# Mutational analysis of a minibinder against a Bacillota TetR-type protein

The target was an HTH tetR-type domain-containing protein from Bacillota.

Target sequence: MDKKKRMTKENRRNHIINAAMERFLEASYHTTTTASIAKAAGISEVTLYRYFSSKEELFRAVIEPVLSESLEEIEENIQEESFDPTIKLKHIIKNRILFISKNHKMITLILRERKINPAIIPFDYIERTHSLLESAAEEAGIKIENKELTLRMLIGSIISFLYFPEKDSEKIEHYVNQLIVMLKNN

Starting binder sequence: DEEREAARRFFERAIENGFPNAKGALFSYFFPQLAAGEDPESLIEEAAEYGPEQAELLRELIERIAE

This is the structural model for those sequences.
Amino acid sequence: MDKKKRMTKENRRNHIINAAMERFLEASYHTTTTASIAKAAGISEVTLYRYFSSKEELFRAVIEPVLSESLEEIEENIQEESFDPTIKLKHIIKNRILFISKNHKMITLILRERKINPAIIPFDYIERTHSLLESAAEEAGIKIENKELTLRMLIGSIISFLYFPEKDSEKIEHYVNQLIVMLKNN
Amino acid sequence: DEEREAARRFFERAIENGFPNAKGALFSYFFPQLAAGEDPESLIEEAAEYGPEQAELLRELIERIAE
Repeated sequence: MDKKKRMTKENRRNHIINAAMERFLEASYHTTTTASIAKAAGISEVTLYRYFSSKEELFRAVIEPVLSESLEEIEENIQEESFDPTIKLKHIIKNRILFISKNHKMITLILRERKINPAIIPFDYIERTHSLLESAAEEAGIKIENKELTLRMLIGSIISFLYFPEKDSEKIEHYVNQLIVMLKNN
Repeated sequence: DEEREAARRFFERAIENGFPNAKGALFSYFFPQLAAGEDPESLIEEAAEYGPEQAELLRELIERIAE
């Protein structure tokens, strides 16, 4: 069935979001125009503006699923029962690496735009992620004598997977085991 | 700069402990310097002092950033 002919309003909205996502990833937020997105979606700019009042609103709709999924994953990991806080910390770090590796292009796009327009990404999302990692590390017995520096090394180690994405779960687990040993000796 | 020195020591400890692809430690040390506009060739030469694997990893990081 031809999607273009039979789309509901919700399906049309999602089609526009997907077209915008592809354009933003291919070029950048700043070089992508609403005209180019409308063309990619097979609609007029007038029609596009019926769904989104600005490029910024459309970009927020593009990134919201990634941000929402990330936060939900972290919250679910916190509720996970474990007798061993170190095992729990390893699962949190491993799942963060998997998520970042899976979504590395989208996350890179988000971070580049955040650098220019900080309001586009909720600040509390980043702070909440950092707080959750800090709490899990403390429960696992990682001393925070140089709290800022230790947390920076942990977060930097996870974020490096934006540039070195890895999907092999066993390689990630090995990496996380080594990371925990190094952090405990810090 | 305390942060730079701490990141350097973390990177050195990763190498000393036999942590073979010390990607996170390398990232934490070199990425801020790349972002600040330091000469990539000078940084690659510095990484090479720790071994050819480290220089290769940094070169890969630089290529990925350019993408």

All structures and outcomes were computational predictions, and none came from an assay.

## 1. R13→Q/F19→I/K23→R

R13→Q/F19→I/K23→R was predicted to bind worse than the starting sequence, which remained the working design. Binder R13, in helix 1, had hydrogen-bonded to target N186 and the M182 backbone, whereas glutamine hardly reached either. In the following loop, isoleucine kept the contacts of F19 with target Q178 and M182 but lost Y175. Position 23 still met target F164. Either shortened side chain may have contributed.

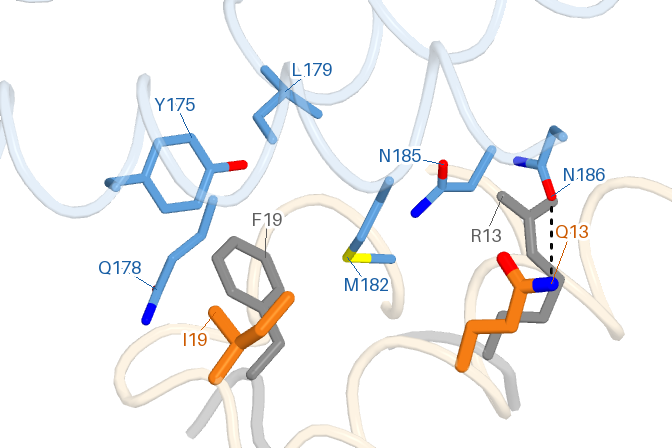
F19→I and R13→Q near target Y175, Q178, M182 and N186, with old side chains gray, new ones orange and target residues blue. The close-ups each come from a single predicted structure, whose polar contacts are dashed; the description keeps to bonds found in a majority of the models.

## 2. F10→M/A14→S/L61→V

Predicted binding was greatly reduced by F10→M/A14→S/L61→V, and the mutant could not be placed reliably on the target. Binder F10 had rested against target M153, M182 and L183, A14 against M182, and L61, in helix 4, against Y163 and F164. Losing a ring, adding a hydroxyl and shortening a side chain could each have disturbed this nonpolar packing.

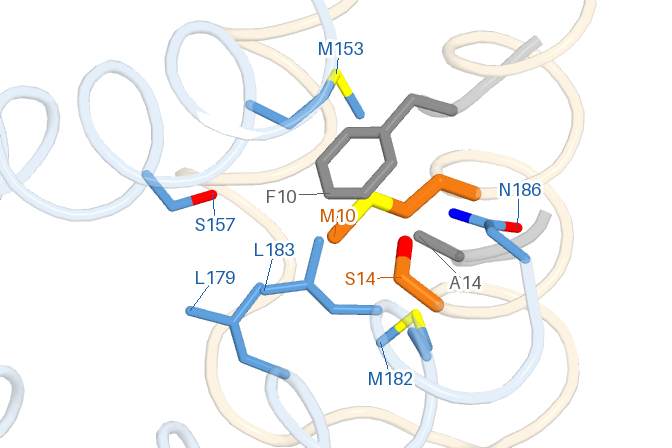
F10→M and A14→S beside target M153, M182 and L183.

## 3. F10→W/G24→L/R64→Y

F10→W/G24→L/R64→Y was computed to be highly unfavorable, with no dependable model of the complex. Tryptophan may have overfilled the F10 site. In helix 2, binder G24 had grazed target G156, S157, S160 and Y175, perhaps leaving little room for leucine, while R64 had lain against target Y163. The three effects could not be separated.

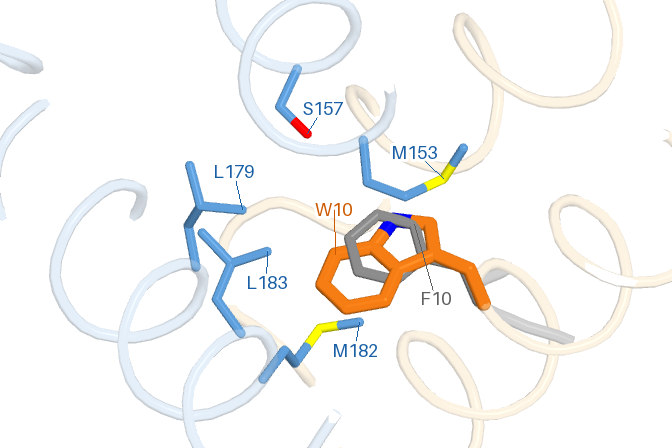
F10→W, with the mutant overlaid on the earlier design's pose, near target M153, L179, M182 and L183.

## 4. E3→F/N21→V/E67→Q

Predicted binding was stronger with E3→F/N21→V/E67→Q, which became the working design. Binder E3 had formed a salt bridge with target R152 but sat near the like charge of E148. Phenylalanine gave up both interactions and lay across target L149, R152 and M153. In helix 2, N21 had only brushed target Y175, whereas valine nestled against Y175 and L179. Position 67 stayed at the fringe of target R112. Better nonpolar coverage probably helped, although no mutation was tested alone.

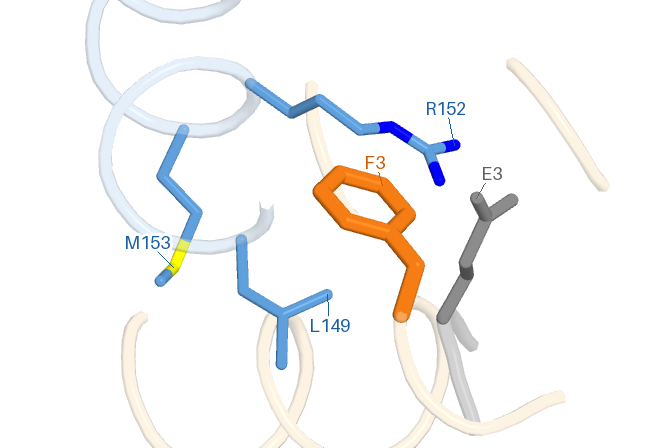
E3→F beside target L149, R152 and M153.

## 5. E2→P

E2→P left predicted binding essentially unchanged and was not retained. Proline largely gave up the contact between binder E2 and target L149, suggesting that this contact near the N-terminus contributed little.

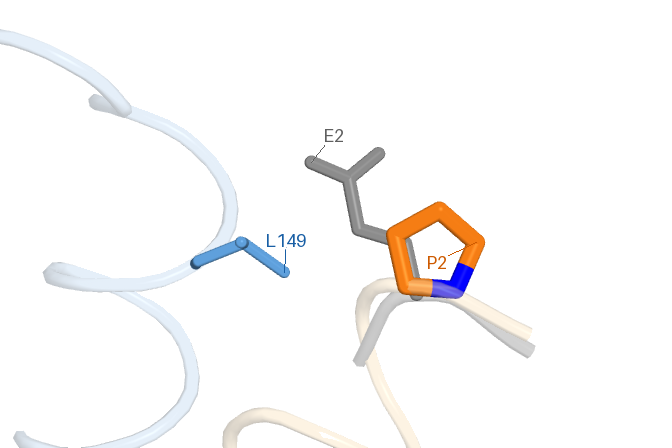
E2→P beside target L149.

## 6. F3→I/V21→Y/K23→Y

The mutant F3→I/V21→Y/K23→Y was predicted to bind much worse. At binder position 3, isoleucine touched target E148 and R152 but lost L149 and M153. Tyrosine at 21 kept target Y175 while exchanging L179 for K171, and tyrosine at 23 still met F164. Positions 3 and 21 had thus both traded hydrophobic partners for charged ones, a possible source of the decline.

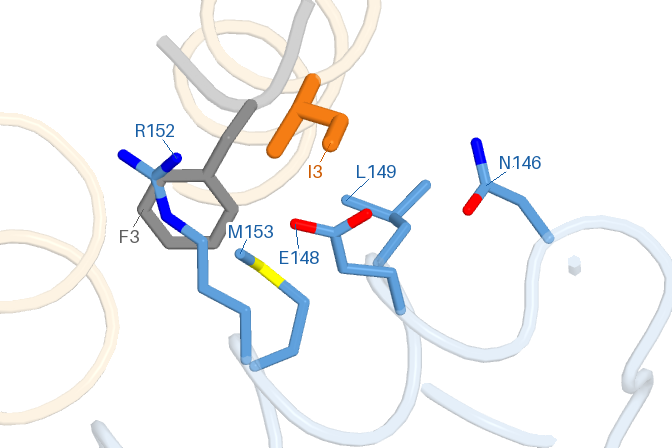
F3→I near target E148, L149, R152 and M153.

## 7. F3→Y/A14→K/F19→D

For F3→Y/A14→K/F19→D, predicted binding was far weaker, and no trustworthy bound arrangement emerged. Binder A14 and F19 had both contacted target M182, so two charges were introduced where a nonpolar side chain had been covered. This seemed a likelier cause than the added hydroxyl at position 3, though neither explanation was isolated.

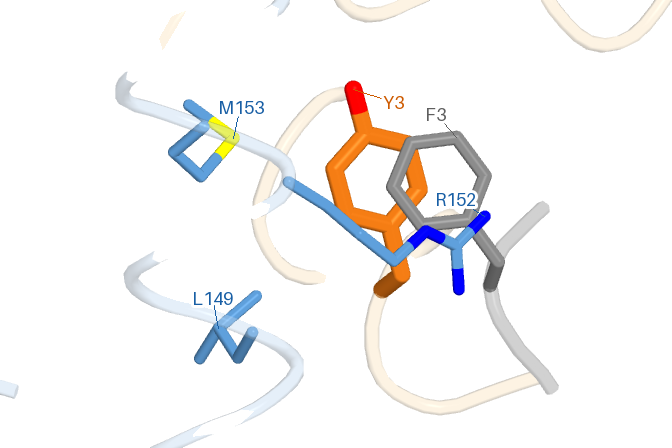
F3→Y beside target L149, R152 and M153.

## 8. E2→Q/V21→E/Q67→L

E2→Q/V21→E/Q67→L sharply reduced predicted binding. Glutamate at binder position 21 lost target L179 and scarcely met Y175, plausibly because a carboxylate suited this hydrophobic surface poorly. Q2 drew away from target L149, and binder R13 lost its hydrogen bond to target N186. A new bond from the L67 backbone to target R112 did not compensate.

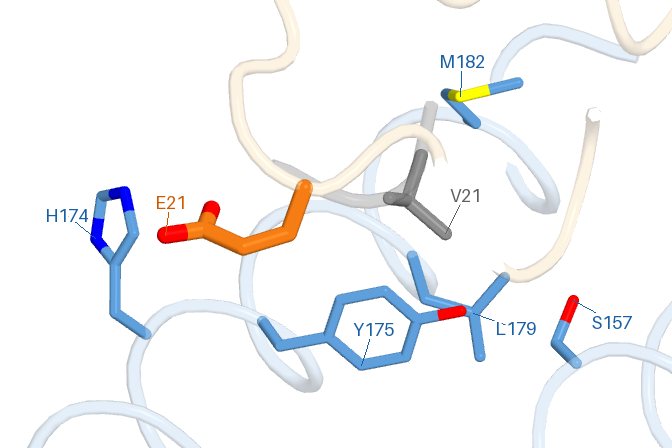
V21→E near target Y175, L179 and M182.

## 9. P20→L/V21→F/K23→V

P20→L/V21→F/K23→V, all in helix 2, was computed to be strongly unfavorable. Binder P20 had touched target H174, Y175 and Q178, of which leucine kept only Y175. F21 added target Q178 and M182 to the partners of valine, and V23 still met F164. In helix 1, binder F3 lost target M153 and A14 lost M182. The bulky ring or the removal of a rigid proline may have shifted the binder.

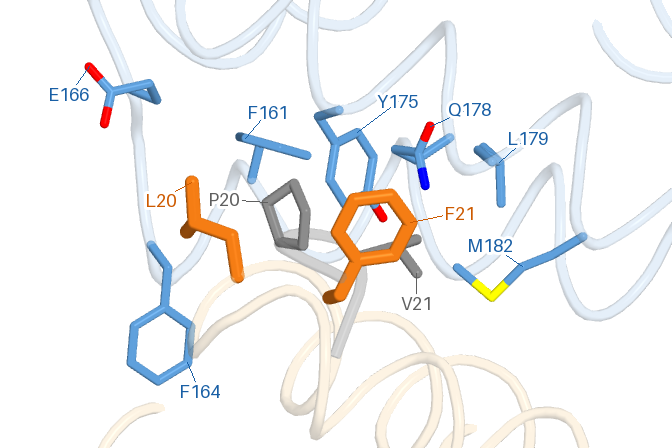
V21→F and P20→L near target Y175, Q178, L179 and M182.

## 10. S28→N

S28→N was predicted to bind better and was carried into the working design. Binder S28, in helix 2, had made only glancing contact with target M153, G156 and S157. Asparagine fitted against M153 and G156 and hydrogen-bonded to S157 and the M153 backbone. The gain belonged to this single mutation, probably because the longer amide reached polar partners that serine could not.

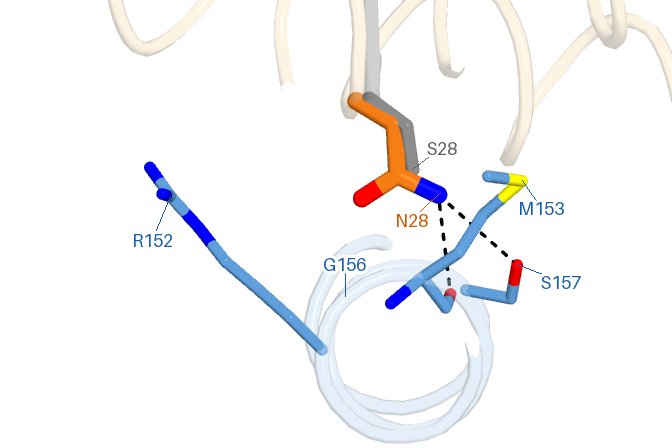
S28→N beside target M153, G156 and S157.

## 11. I44→V/E63→R/R64→N

With I44→V/E63→R/R64→N, predicted binding was about the same, and the working design was kept. Binder positions 44, in helix 3, and 63, in helix 4, had no lasting target contact before or after. Like arginine, N64 lay against target Y163 and hydrogen-bonded to its backbone, so a positive charge there appeared dispensable.

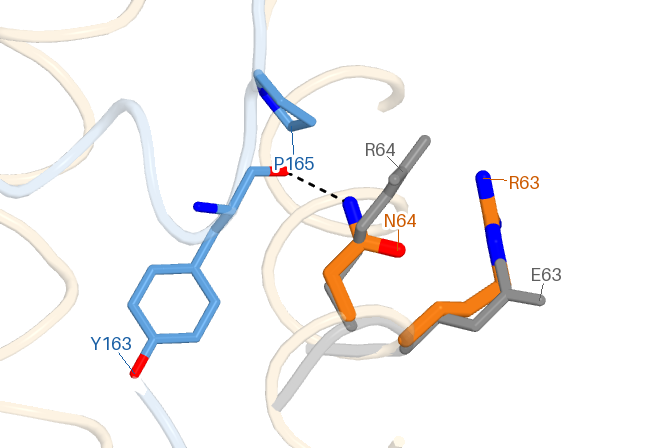
R64→N and E63→R with target Y163 and P165.

## 12. A7→E/E60→M/L61→F

Predicted binding was weaker for A7→E/E60→M/L61→F. Binder A7 had only skimmed target M153, whereas glutamate formed a salt bridge with R152. M60 preserved the contact with target F164, and F61 extended from target Y163 to S160 and F164. However, binder F3 lost target M153 and F10 lost L179. The new contacts may have come at the cost of the seating of helix 1.

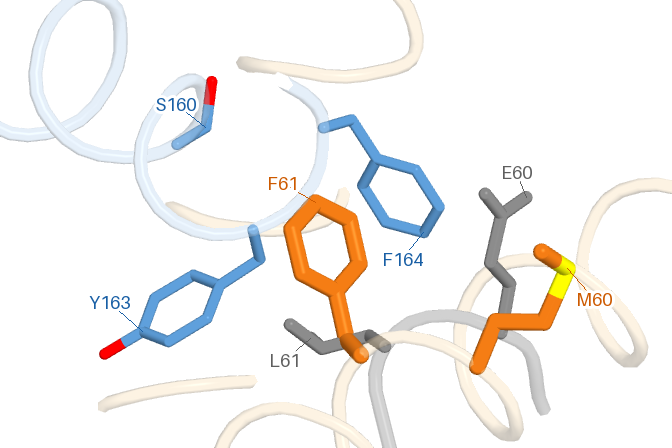
L61→F and E60→M beside target S160, Y163 and F164.

## 13. R4→K

R4→K made no appreciable difference to predicted binding and was set aside. The exchange conserved the charge in helix 1, and neither side chain engaged the target consistently.

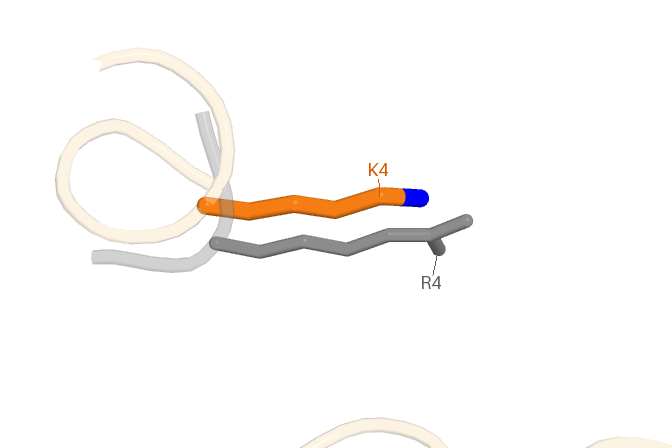
R4→K, with no target residue close enough to be drawn.

## 14. E60→L

E60→L was computed to be neutral and was not adopted. Both side chains leaned on target F164 from helix 4, and the more hydrophobic one brought no evident benefit.

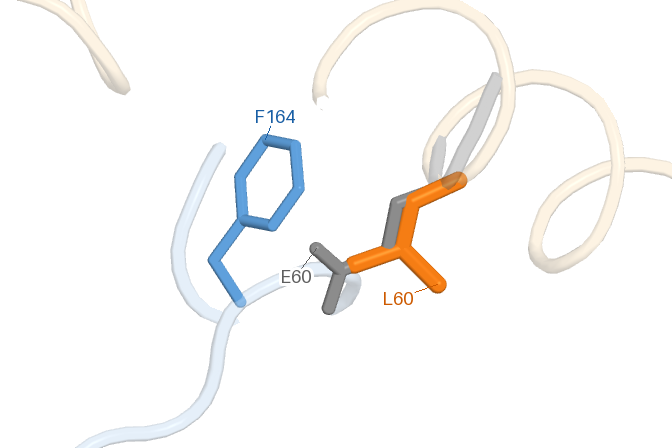
E60→L beside target F164.

## 15. V21→L

Predicted binding was largely unchanged by V21→L, so valine stayed. Leucine kept the contacts with target Y175, Q178 and L179 and added M182, while binder R13 lost its hydrogen bond to target N186. The site appeared to accept either aliphatic side chain.

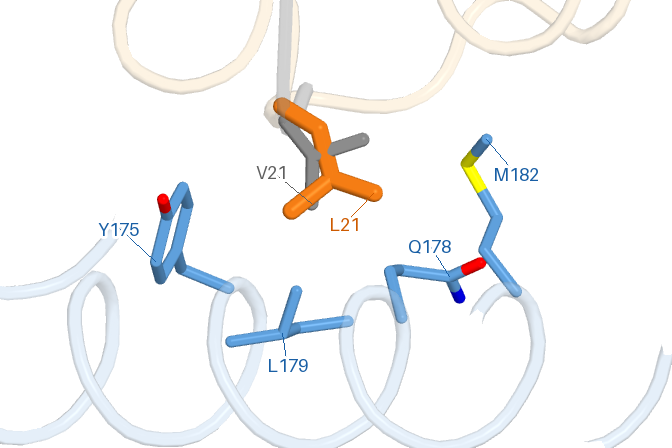
V21→L beside target Y175, Q178, L179 and M182.

## The final design and the target's preferences

The best design carried E3→F/N21→V/S28→N/E67→Q. It was predicted to bind far better than the starting sequence, through a confidently modelled interface.

Final sequence: DEFREAARRFFERAIENGFPVAKGALFNYFFPQLAAGEDPESLIEEAAEYGPEQAELLRELIERIAQ

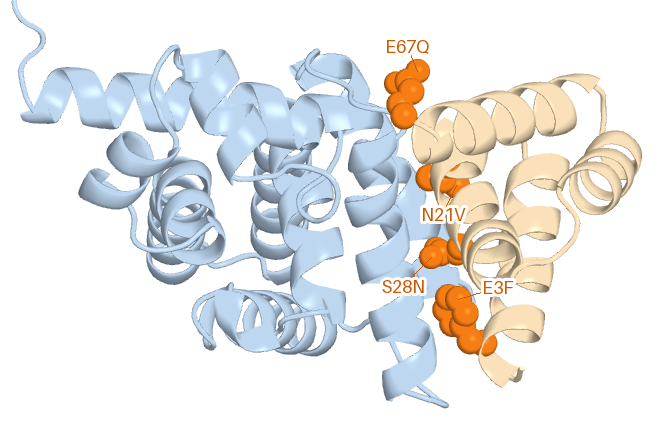
The final complex, with the target pale blue, the binder pale orange and side chains that differ from the start as orange spheres.

The predictions favored close nonpolar packing over target L149, M153, Y175, L179, M182 and L183. On the binder, this meant phenylalanine at positions 3, 10 and 19, alanine at 14, and valine or leucine at 21, next to P20. A second patch, around target Y163 and F164, was covered by binder K23, F27, F31, L61, R64 and I65, although F27, F31 and I65 were never varied.

The clearest polar preference was for asparagine at binder position 28, bonding to target S157 and the M153 backbone. R13 supplied further hydrogen bonds at the target's C-terminus, while binder positions 2, 4, 44, 60, 63 and 64 tolerated at least one substitution.

The predictions disfavored mutants that replaced F3 or F10, put charge at 14, 19 or 21, placed an aromatic ring at 21, enlarged G24 or resized L61. Each of these changes was made alongside others, so the individual warnings remained inferences. Extra contacts, even a salt bridge, did not improve predicted binding when helix 1 lost part of its hydrophobic packing.